Tuning an antibody against a Suillus placidus Smr domain-containing protein

The target is an Smr domain-containing protein from Suillus placidus, possibly just one domain of it: MPVAIGSHERPATRAPEVPVAHVVIDPHEDPKSLRLKATQEGDRMGKCFKERNEAKARNEQQRAKELTHRGEAHRVNMMLLDKEASAKIFQENNQDRRNEVDLHGLYVSEARSYFDISVQGARDRKESSLRVIVGKT

The starting binder is an antibody Fv: VH: QVQLVQSGSELKKPGASVRISCKASGYTFTLYAINWVRQAPGQGLEWMGWILTSAGVTTYAQAFTGRFVFSLDTSVNTAYLQINSLEAGDTAVYYCARENPLLGSALDYWGQGTLVTVSS VL: QSALTQPPSASGSPGQSVTISCTGTSSDVGRYRLVSWYQQHPGSAPKLIIYEVSRRPSGVPDRFSGSKSGNTASLTVSGLQAEDEADYYCSSYLTVFKFVFGGGTKLTVL

Backbone model:
């Protein structure tokens, strides 16, 4: 059964920058709230890049550069919020697991990363099997 | 077998810069963030921040938001810590450590440490 | 101390049990099970011995155990051996911006 986590698609990302993050994360915030905030940052990123393209078309190079920097800041915030959310979702789903990993609730790219880590970990421990729980149909 | 191998010790004067390397092997580098941890002589462990190796996104602890720069070269599975405008108080052992998301973001493998000594 | 309080020292005789405390707040140790413990021998890098409060990585003996109650996590070393003499650090993950260590506890085997 393939993993189905299709309610939240993340935009394609470009090569990283070294930015200073400005998003504030409440340690008590639940993963659903973090995902919503990440989606909002992704939407703001998309708006910035759309406006950047319009500025380029009007030959407004300085404004286009400013919009690129703002868009990249939103991308960083989105990635940090999603990393926080995925860490909490995984912790909540796997508190009592033995030889088993539960990946439900993660985005496809996150689930693949956790799966690859889980498989490597099982191989390093020379375990004969690993149960993987994925999305439900 | 998972290994993080750091560059050798450094003796520097105040005002200089230093760059510490942390070369990873035995695992898929881009699956795990690299954290940096400082330990001044005779002192405890101090978390400095991390770099997300899949995207180059960095986070610095508040005390380290300035002269400290994390970077990567993923073509050689290496993370870097650069310290600019060195001060005597930067004398410490600097560790890189792998963050494992399956282990609650615990730091499951550590480099051997790099001693940086800043002396006038 | 920024976030986590440990006693500066602890001691025990071979074969005894020693418990090291790590006290945080309701926002970190009290909220999540994202507490880890690290062992550091002199001149060596730290080594992860407990994660998620009570779980042991492969290769760590079962005489190392962890627990928590309220805002305090505990590391217990049973059947104390000479090689257990080391510094022990707790840590807690709070957010992507904040991972904190305790001040460390020097464990002496008498």
């Amino acid at each position: 059964m393939p993993v189905a986590i299709g309610s939240h698609e993340r935009p394609a990302t470009r090569a990283p920058e070294v930015p200073v993050a400005h998003v504030v994360i409440d340690p008590h915030e639940d993963p659903k709230s973090l995902r919503l905030k990440a989606t909002q940052e992704g939407d703001r990123m998309g708006k910035c890049f759309k406006e950047r393209n319009e500025a380029k078309a009007r030959n407004e190079q300085q404004r286009a550069k400013e919009l690129t920097h703002r868009g990249e800041a939103h991308r960083v915030n989105m990635m940090l919020l999603d990393k926080e959310a995925s860490a909490k979702i995984f912790q909540e789903n796997n508190q009592d697991r033995r030889n088993e990993v539960d990946l439900h609730g993660l985005y496809v790219s996150e689930a693949r990363s956790y799966f690859d880590i889980s498989v490597q970990g099982a191989r390093d421990r020379k375990e004969s099997s690993l149960r993987v729980i994925v999305g439900k149909t | 077998q998972v290994q993080l191998v750091q560059s050798g010790s450094e003796l520097k004067k105040p005002g200089a810069s230093v760059r510490i390397s942390c070369k990873a092997s035995g695992y898929t580098f881009t699956l795990y963030a690299i954290n940096w941890v400082r330990q001044a002589p005779g002192q405890g462990l101090e978390w400095m921040g991390w770099i997300l190796t899949s995207a180059g996104v960095t986070t610095y602890a508040q005390a380290f938001t300035g002269r400290f720069v994390f970077s990567l070269d993923t073509s050689v599975n290496t993370a870097y810590l650069q310290i600019n405008s060195l001060e005597a108080g930067d004398t410490a052992v600097y560790y890189c450590a792998r963050e494992n998301p399956l282990l609650g973001s615990a730091l499951d493998y550590w480099g051997q440490g790099t001693l940086v000594t800043v002396s006038s | 101390q920024s976030a986590l309080t440990q006693p500066p020292s602890a001691s025990g005789s071979p074969g005894q049990s020693v418990t090291i405390s790590c006290t945080g707040t309701s926002s970190d140790v009290g909220r999540y099970r994202l507490v880890s413990w690290y062992q550091q021998h002199p001149g060596s890098a730290p080594k992860l011995i407990i994660y998620e409060v009570s779980r042991r990585p492969s290769g760590v003996p079962d005489r190392f155990s962890g627990s928590k109650s309220g805002n305090t996590a505990s590391l217990t070393v049973s059947g104390l051996q000479a090689e257990d003499e080391a510094d022990y650090y707790c840590s807690s993950y709070l957010t992507v911006f904040k991972f904190v260590f305790g001040g460390g506890t020097k464990l002496t085997v008498l």

Binder residues carry HC or LC for heavy or light chain, and residues without a prefix are the target's. Numbering runs sequentially along each chain. Every structure and binding outcome here is a prediction from modelling, not a measurement.

The site spans helices and neighboring loops. The heavy chain covers a helical patch around F90, Y114 and I117 and a stretch from V76 to K83, where HC E99 forms a salt bridge with K83. The light chain meets E84, K88, Q91 and the loops around P27 and Q95. Each mutant is built on the best design so far, the incumbent, and compared with it.

The HC L31M/LC Y32N mutant is predicted to engage the target about as strongly as the starting design. Methionine in CDR-H1 keeps leucine's contacts with D116 and I117 but lets go of S113. Asparagine in CDR-L1 loses tyrosine's hydrogen bond to the P27 backbone and its contact with K88. Nearby, LC Y93 loses its bond to E84 while LC L94 gains P27, which may partly compensate. The starting design stays.

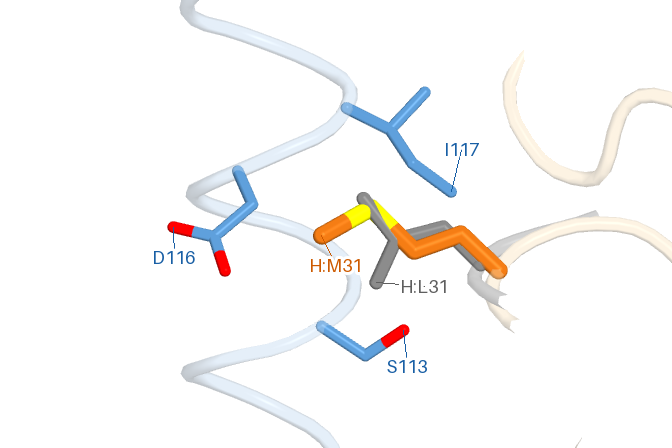
HC L31M beside S113, D116 and I117, with the old side chain gray, the new one orange and target residues blue. In every panel, a dashed line is a polar contact in that particular model; the discussion ignores those that don't recur across predictions.

With HC L102P/LC Y32F, the target is expected to be held more tightly. Proline in CDR-H3 still rests on F90, Y114 and I117, dropping only S118. Phenylalanine gives up P27 and K88 and just grazes Q91. The binder shifts, LC S27 and LC R31 lose their hydrogen bonds to H28, and LC R33 comes near the like-charged K88. These contacts don't explain a gain, though proline may stiffen the loop in a useful shape. Both mutations enter the incumbent.

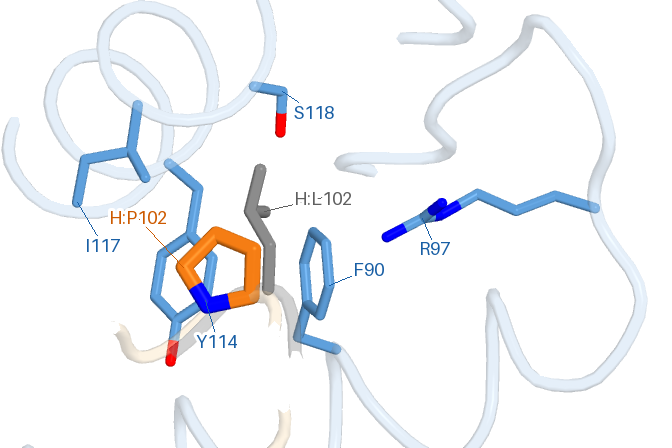
HC L102P with F90, R97, Y114, I117 and S118.

Computed against the new incumbent, HC L52E/P101V comes out far worse, with no reliable bound arrangement. HC L52, in CDR-H2, only brushed M79 and K83, while HC P101 lay against Y114 and I117. Valine is also nonpolar but lacks proline's backbone constraint, and glutamate brings a charge that is costly to bury. Either could be responsible.

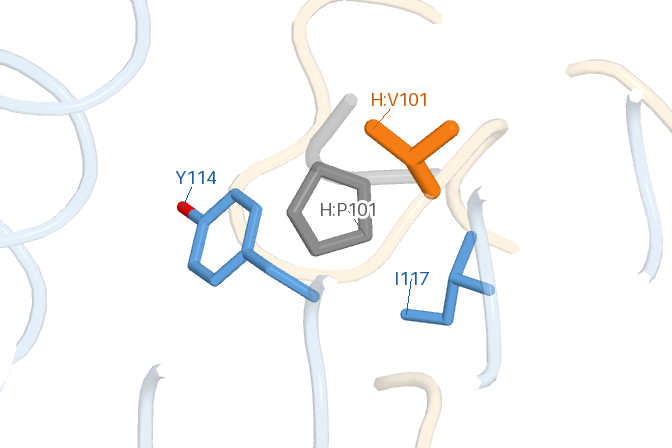
HC P101V, laid onto the earlier pose, with Y114 and I117.

Put simply, LC L34E/Y93F/V96G makes the binder stick far less tightly in the model, which cannot place it with confidence. LC L34 leaned on Q91. In CDR-L3, LC Y93 hydrogen-bonded to E84, and LC V96 nestled against L80, K83 and E84 while bonding to E84 through its backbone. Phenylalanine lacks the hydroxyl and glycine lacks a side chain, so a weakened hold around E84 is a plausible cause.

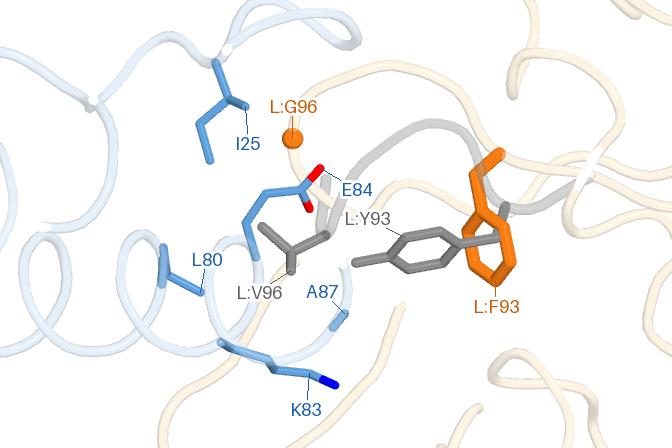
LC V96G/Y93F, laid onto the earlier pose, with I25, L80, K83, E84 and A87.

In the computational screen, LC T95V/F99L is predicted to weaken binding sharply, leaving no dependable pose. LC T95 sat against I25 and P27, and valine is nearly the same shape. LC F99 had no lasting contact with the target. The contacts offer little explanation, but the phenylalanine may support CDR-L3 from within the antibody.

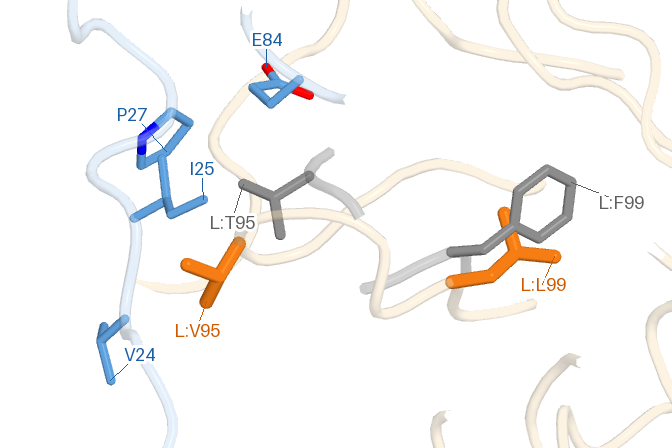
LC T95V/F99L with V24, I25, P27 and E84.

Predicted affinity after LC S27M/Y93G/L94Y turns out much lower, and the complex is again uncertain. LC S27 only skimmed H28, and LC L94 only skimmed P27 and E84. Both become bulkier, while glycine removes the ring and hydroxyl with which LC Y93 reached E84. Crowding, a looser loop or the lost bond could each contribute.

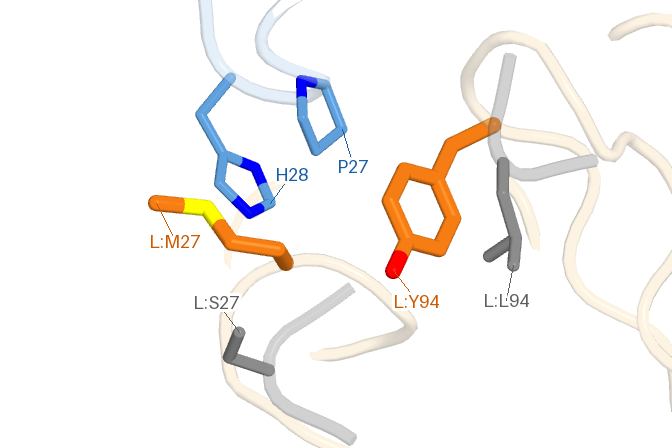
LC L94Y/S27M near P27 and H28.

The HC P102L/LC T95A mutant engages the target far more weakly than the incumbent in the prediction. The restored leucine touches F90, I117 and S118 but misses Y114, which proline reached. Alanine keeps P27 and loses I25. As the binder shifts, LC L34 leaves Q91 and LC F97 leaves V23. Packing thins in several places, so the loss cannot be pinned on the leucine alone.

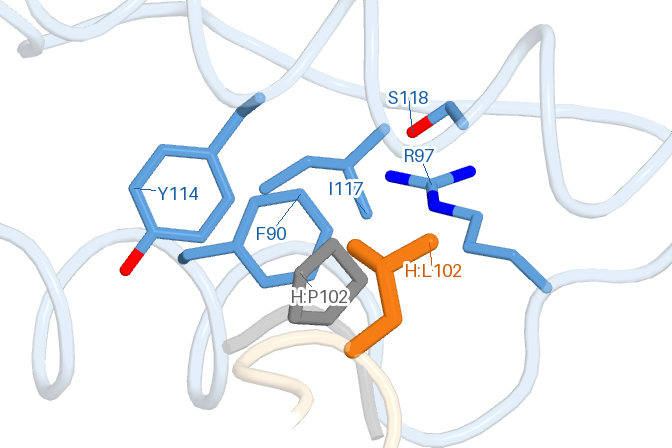
HC P102L with F90, R97, Y114, I117 and S118.

Should LC L34T/L94G be adopted, the modelled hold becomes much weaker, without a convincing bound structure. Threonine is shorter and more polar than the leucine that met Q91. Glycine replaces a leucine that hardly touched P27 and E84, but it also frees the CDR-L3 backbone. The leucines may matter for loop shape as well as for contact.

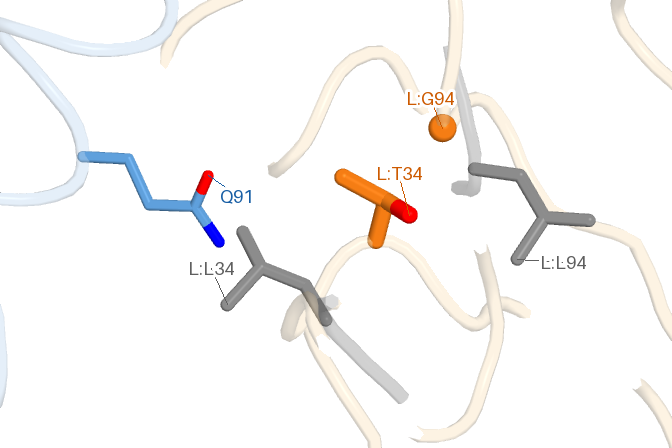
LC L34T/L94G with Q91.

For HC W50Y/E99D/LC R33A, the computed outcome is strongly negative, and no trustworthy pose emerges. HC W50 covered L80 and K83, and tyrosine offers a smaller ring. Aspartate keeps the charge of HC E99 but is one carbon shorter, perhaps too short for the salt bridge to K83. Alanine should relieve any repulsion between LC R33 and K88, yet that does not rescue the combination.

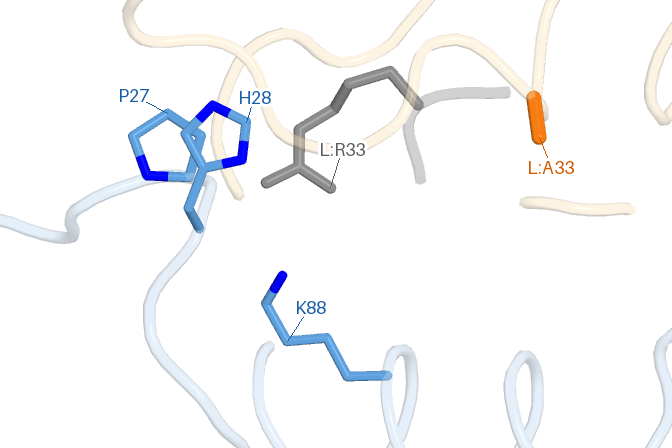
LC R33A, laid onto the earlier pose, with P27, H28 and K88.

HC P102Y/LC Y93G makes the binder stick less tightly, according to the model. Proline's contacts with F90, Y114 and I117 vanish, and tyrosine finds no stable replacement. Glycine loses the hydrogen bond to E84 and merely brushes V108 in a shifted pose, where LC V96 also leaves L80. The large ring may not fit where proline did, although the glycine could also drive the move.

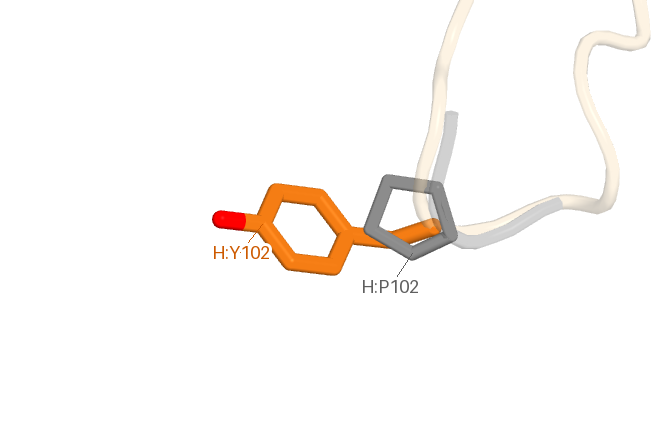
HC P102Y, with the old binder laid onto the new pose and no target residue close enough to draw.

HC W50D/LC E52W/T95V is predicted to strengthen binding. In CDR-L2, LC E52 had no persistent contact, whereas tryptophan spreads across F90, Q91, N94 and Q95. The binder shifts, and the other two positions give ground: aspartate only grazes K83 where HC W50 covered both L80 and K83, and valine loses I25 and only grazes P27. The broad new ring is the likeliest source of the gain, though it is not tested alone. All three mutations carry forward. LC T95V also appeared in a losing pair, a reminder that a mutant's result is no verdict on each of its parts.

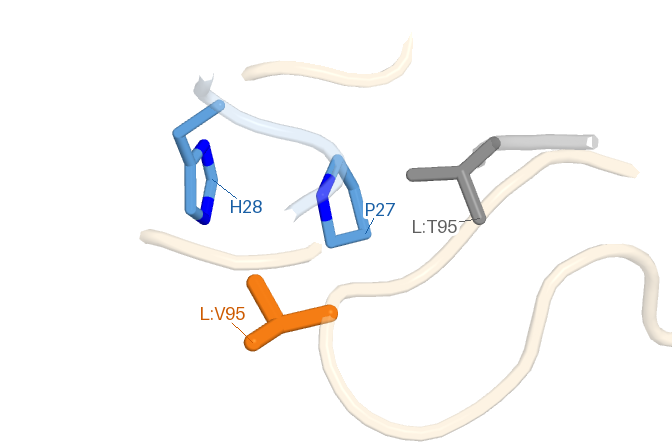
LC T95V near P27 and H28, with the old binder laid onto the new pose.

After HC T59F/LC R55A, computed affinity is far lower and the binder's placement is unresolved. LC R55, in CDR-L2, hydrogen-bonded to the backbone of N94 and Q95, which alanine's side chain cannot do. HC T59 made only slight contact with L80, and phenylalanine may crowd that edge. Losing the arginine's bonds is the more direct explanation.

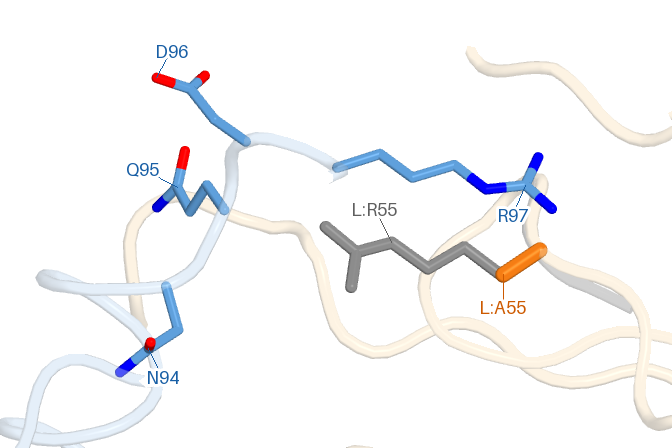
LC R55A, laid onto the earlier pose, with N94, Q95, D96 and R97.

The LC R31E/K98Y mutant is modelled to engage the target much less strongly than the incumbent. Position LC 31 has no settled contact before or after. Tyrosine reaches V3, where lysine held nothing, and LC F97 picks up I5 as the pose changes. These new contacts don't explain the loss. Removing two positive charges and adding a negative one may suit a surface bearing D26 and E84 poorly.

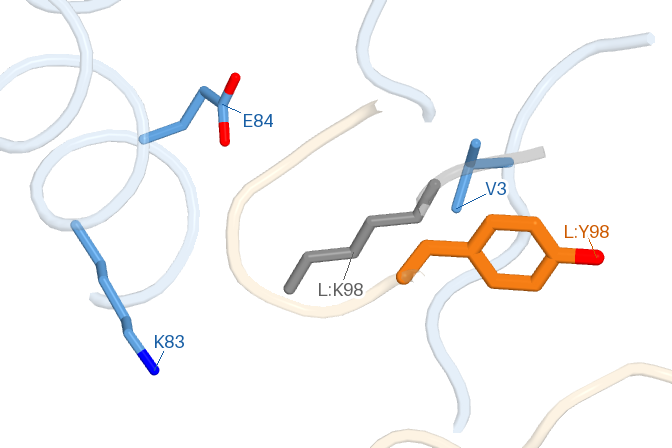
LC K98Y with V3, K83 and E84.

With HC Y32F/LC R33A in place, the predicted hold is weaker. Phenylalanine in CDR-H1 rests on I117 just as tyrosine did. Alanine removes the positive charge near K88 and makes no stable contact of its own. Both changes look harmless from the contacts, so the hydroxyl or the arginine may be doing something they don't reveal.

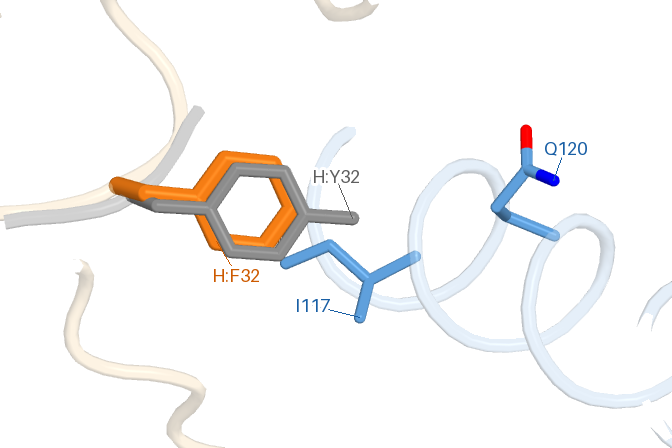
HC Y32F with I117 and Q120.

Set against the incumbent, HC G104D/LC R31K computes as far worse, with no well-defined complex. Neither original residue had a regular contact with the target, so the cause is unclear. Lysine preserves arginine's charge, while aspartate puts a charged side chain into CDR-H3, where glycine may be needed for a tight turn.

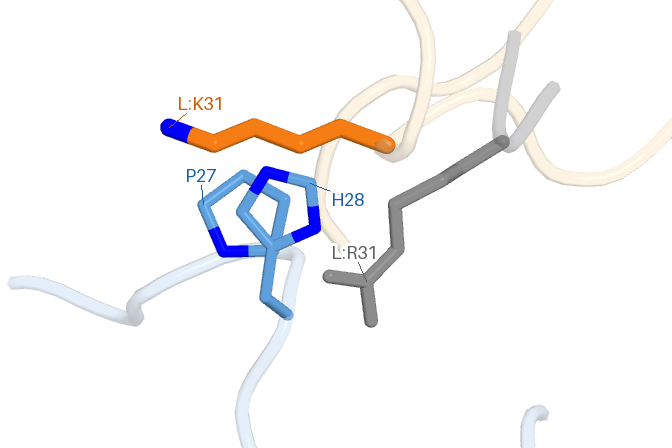
LC R31K, laid onto the earlier pose, near P27 and H28.

In short, HC D50Y/LC R31G is expected to make the binder stick more tightly. Aspartate barely reached K83, while tyrosine lies against both L80 and K83, restoring the coverage tryptophan once gave. Like the arginine it replaces, glycine has no steady contact. The ring probably supplies the gain, which suggests that the earlier mutant carrying this tyrosine suffered from its other mutations or its different background. Both changes are kept.

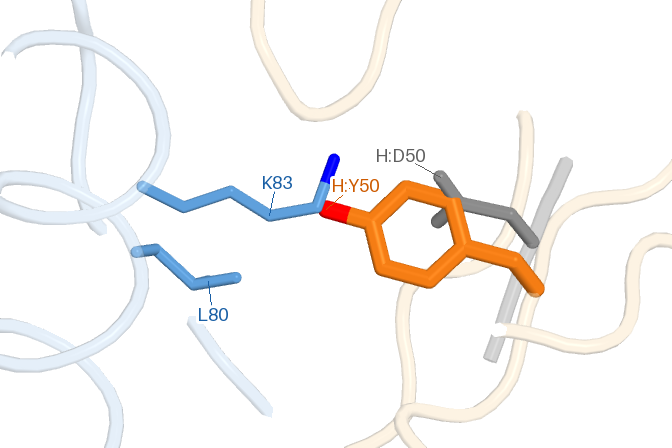
HC D50Y with L80 and K83.

That mutant is the best design overall, carrying HC W50Y/L102P and LC R31G/Y32F/E52W/T95V relative to the start. It is predicted to bind far better than the starting antibody, with moderate confidence in the interface: VH: QVQLVQSGSELKKPGASVRISCKASGYTFTLYAINWVRQAPGQGLEWMGYILTSAGVTTYAQAFTGRFVFSLDTSVNTAYLQINSLEAGDTAVYYCARENPPLGSALDYWGQGTLVTVSS VL: QSALTQPPSASGSPGQSVTISCTGTSSDVGGFRLVSWYQQHPGSAPKLIIYWVSRRPSGVPDRFSGSKSGNTASLTVSGLQAEDEADYYCSSYLVVFKFVFGGGTKLTVL

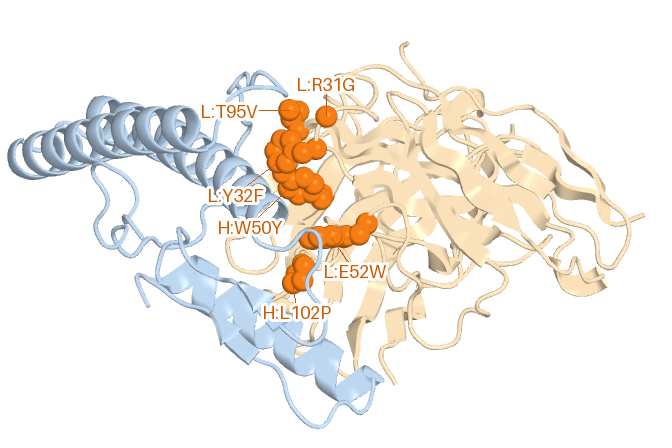
The final complex, with the target pale blue, the binder pale orange and side chains that differ from the start as orange spheres.

Every mutant combines changes, so preferences at single positions remain inferences. On the patch of F90, Y114 and I117, the predictions favor compact prolines at HC 101 and 102, flanked by HC L31 and HC Y32. They favor a broad aromatic ring at LC 52 over F90, Q91 and N94, with LC L34 on Q91 and LC R55 bonding to the backbone of N94 and Q95.

Around L80, K83 and E84, they favor an aromatic at HC 50, the full reach of glutamate at HC 99 and valine at LC 96. LC Y93 and LC R33 look worth keeping too: in the final model, the tyrosine hydrogen-bonds to K83 and the arginine forms a salt bridge with E84, despite staying close to K88. Nonpolar LC V95 and LC F97 cover the loop from V23 to P27.

The predictions argue against shortening these polar side chains, putting tyrosine at HC 102, or introducing glycine at LC 93, 94 or 96. They also suggest caution with residues such as HC G104 and LC F99, which may shape the binding loops without holding the target themselves.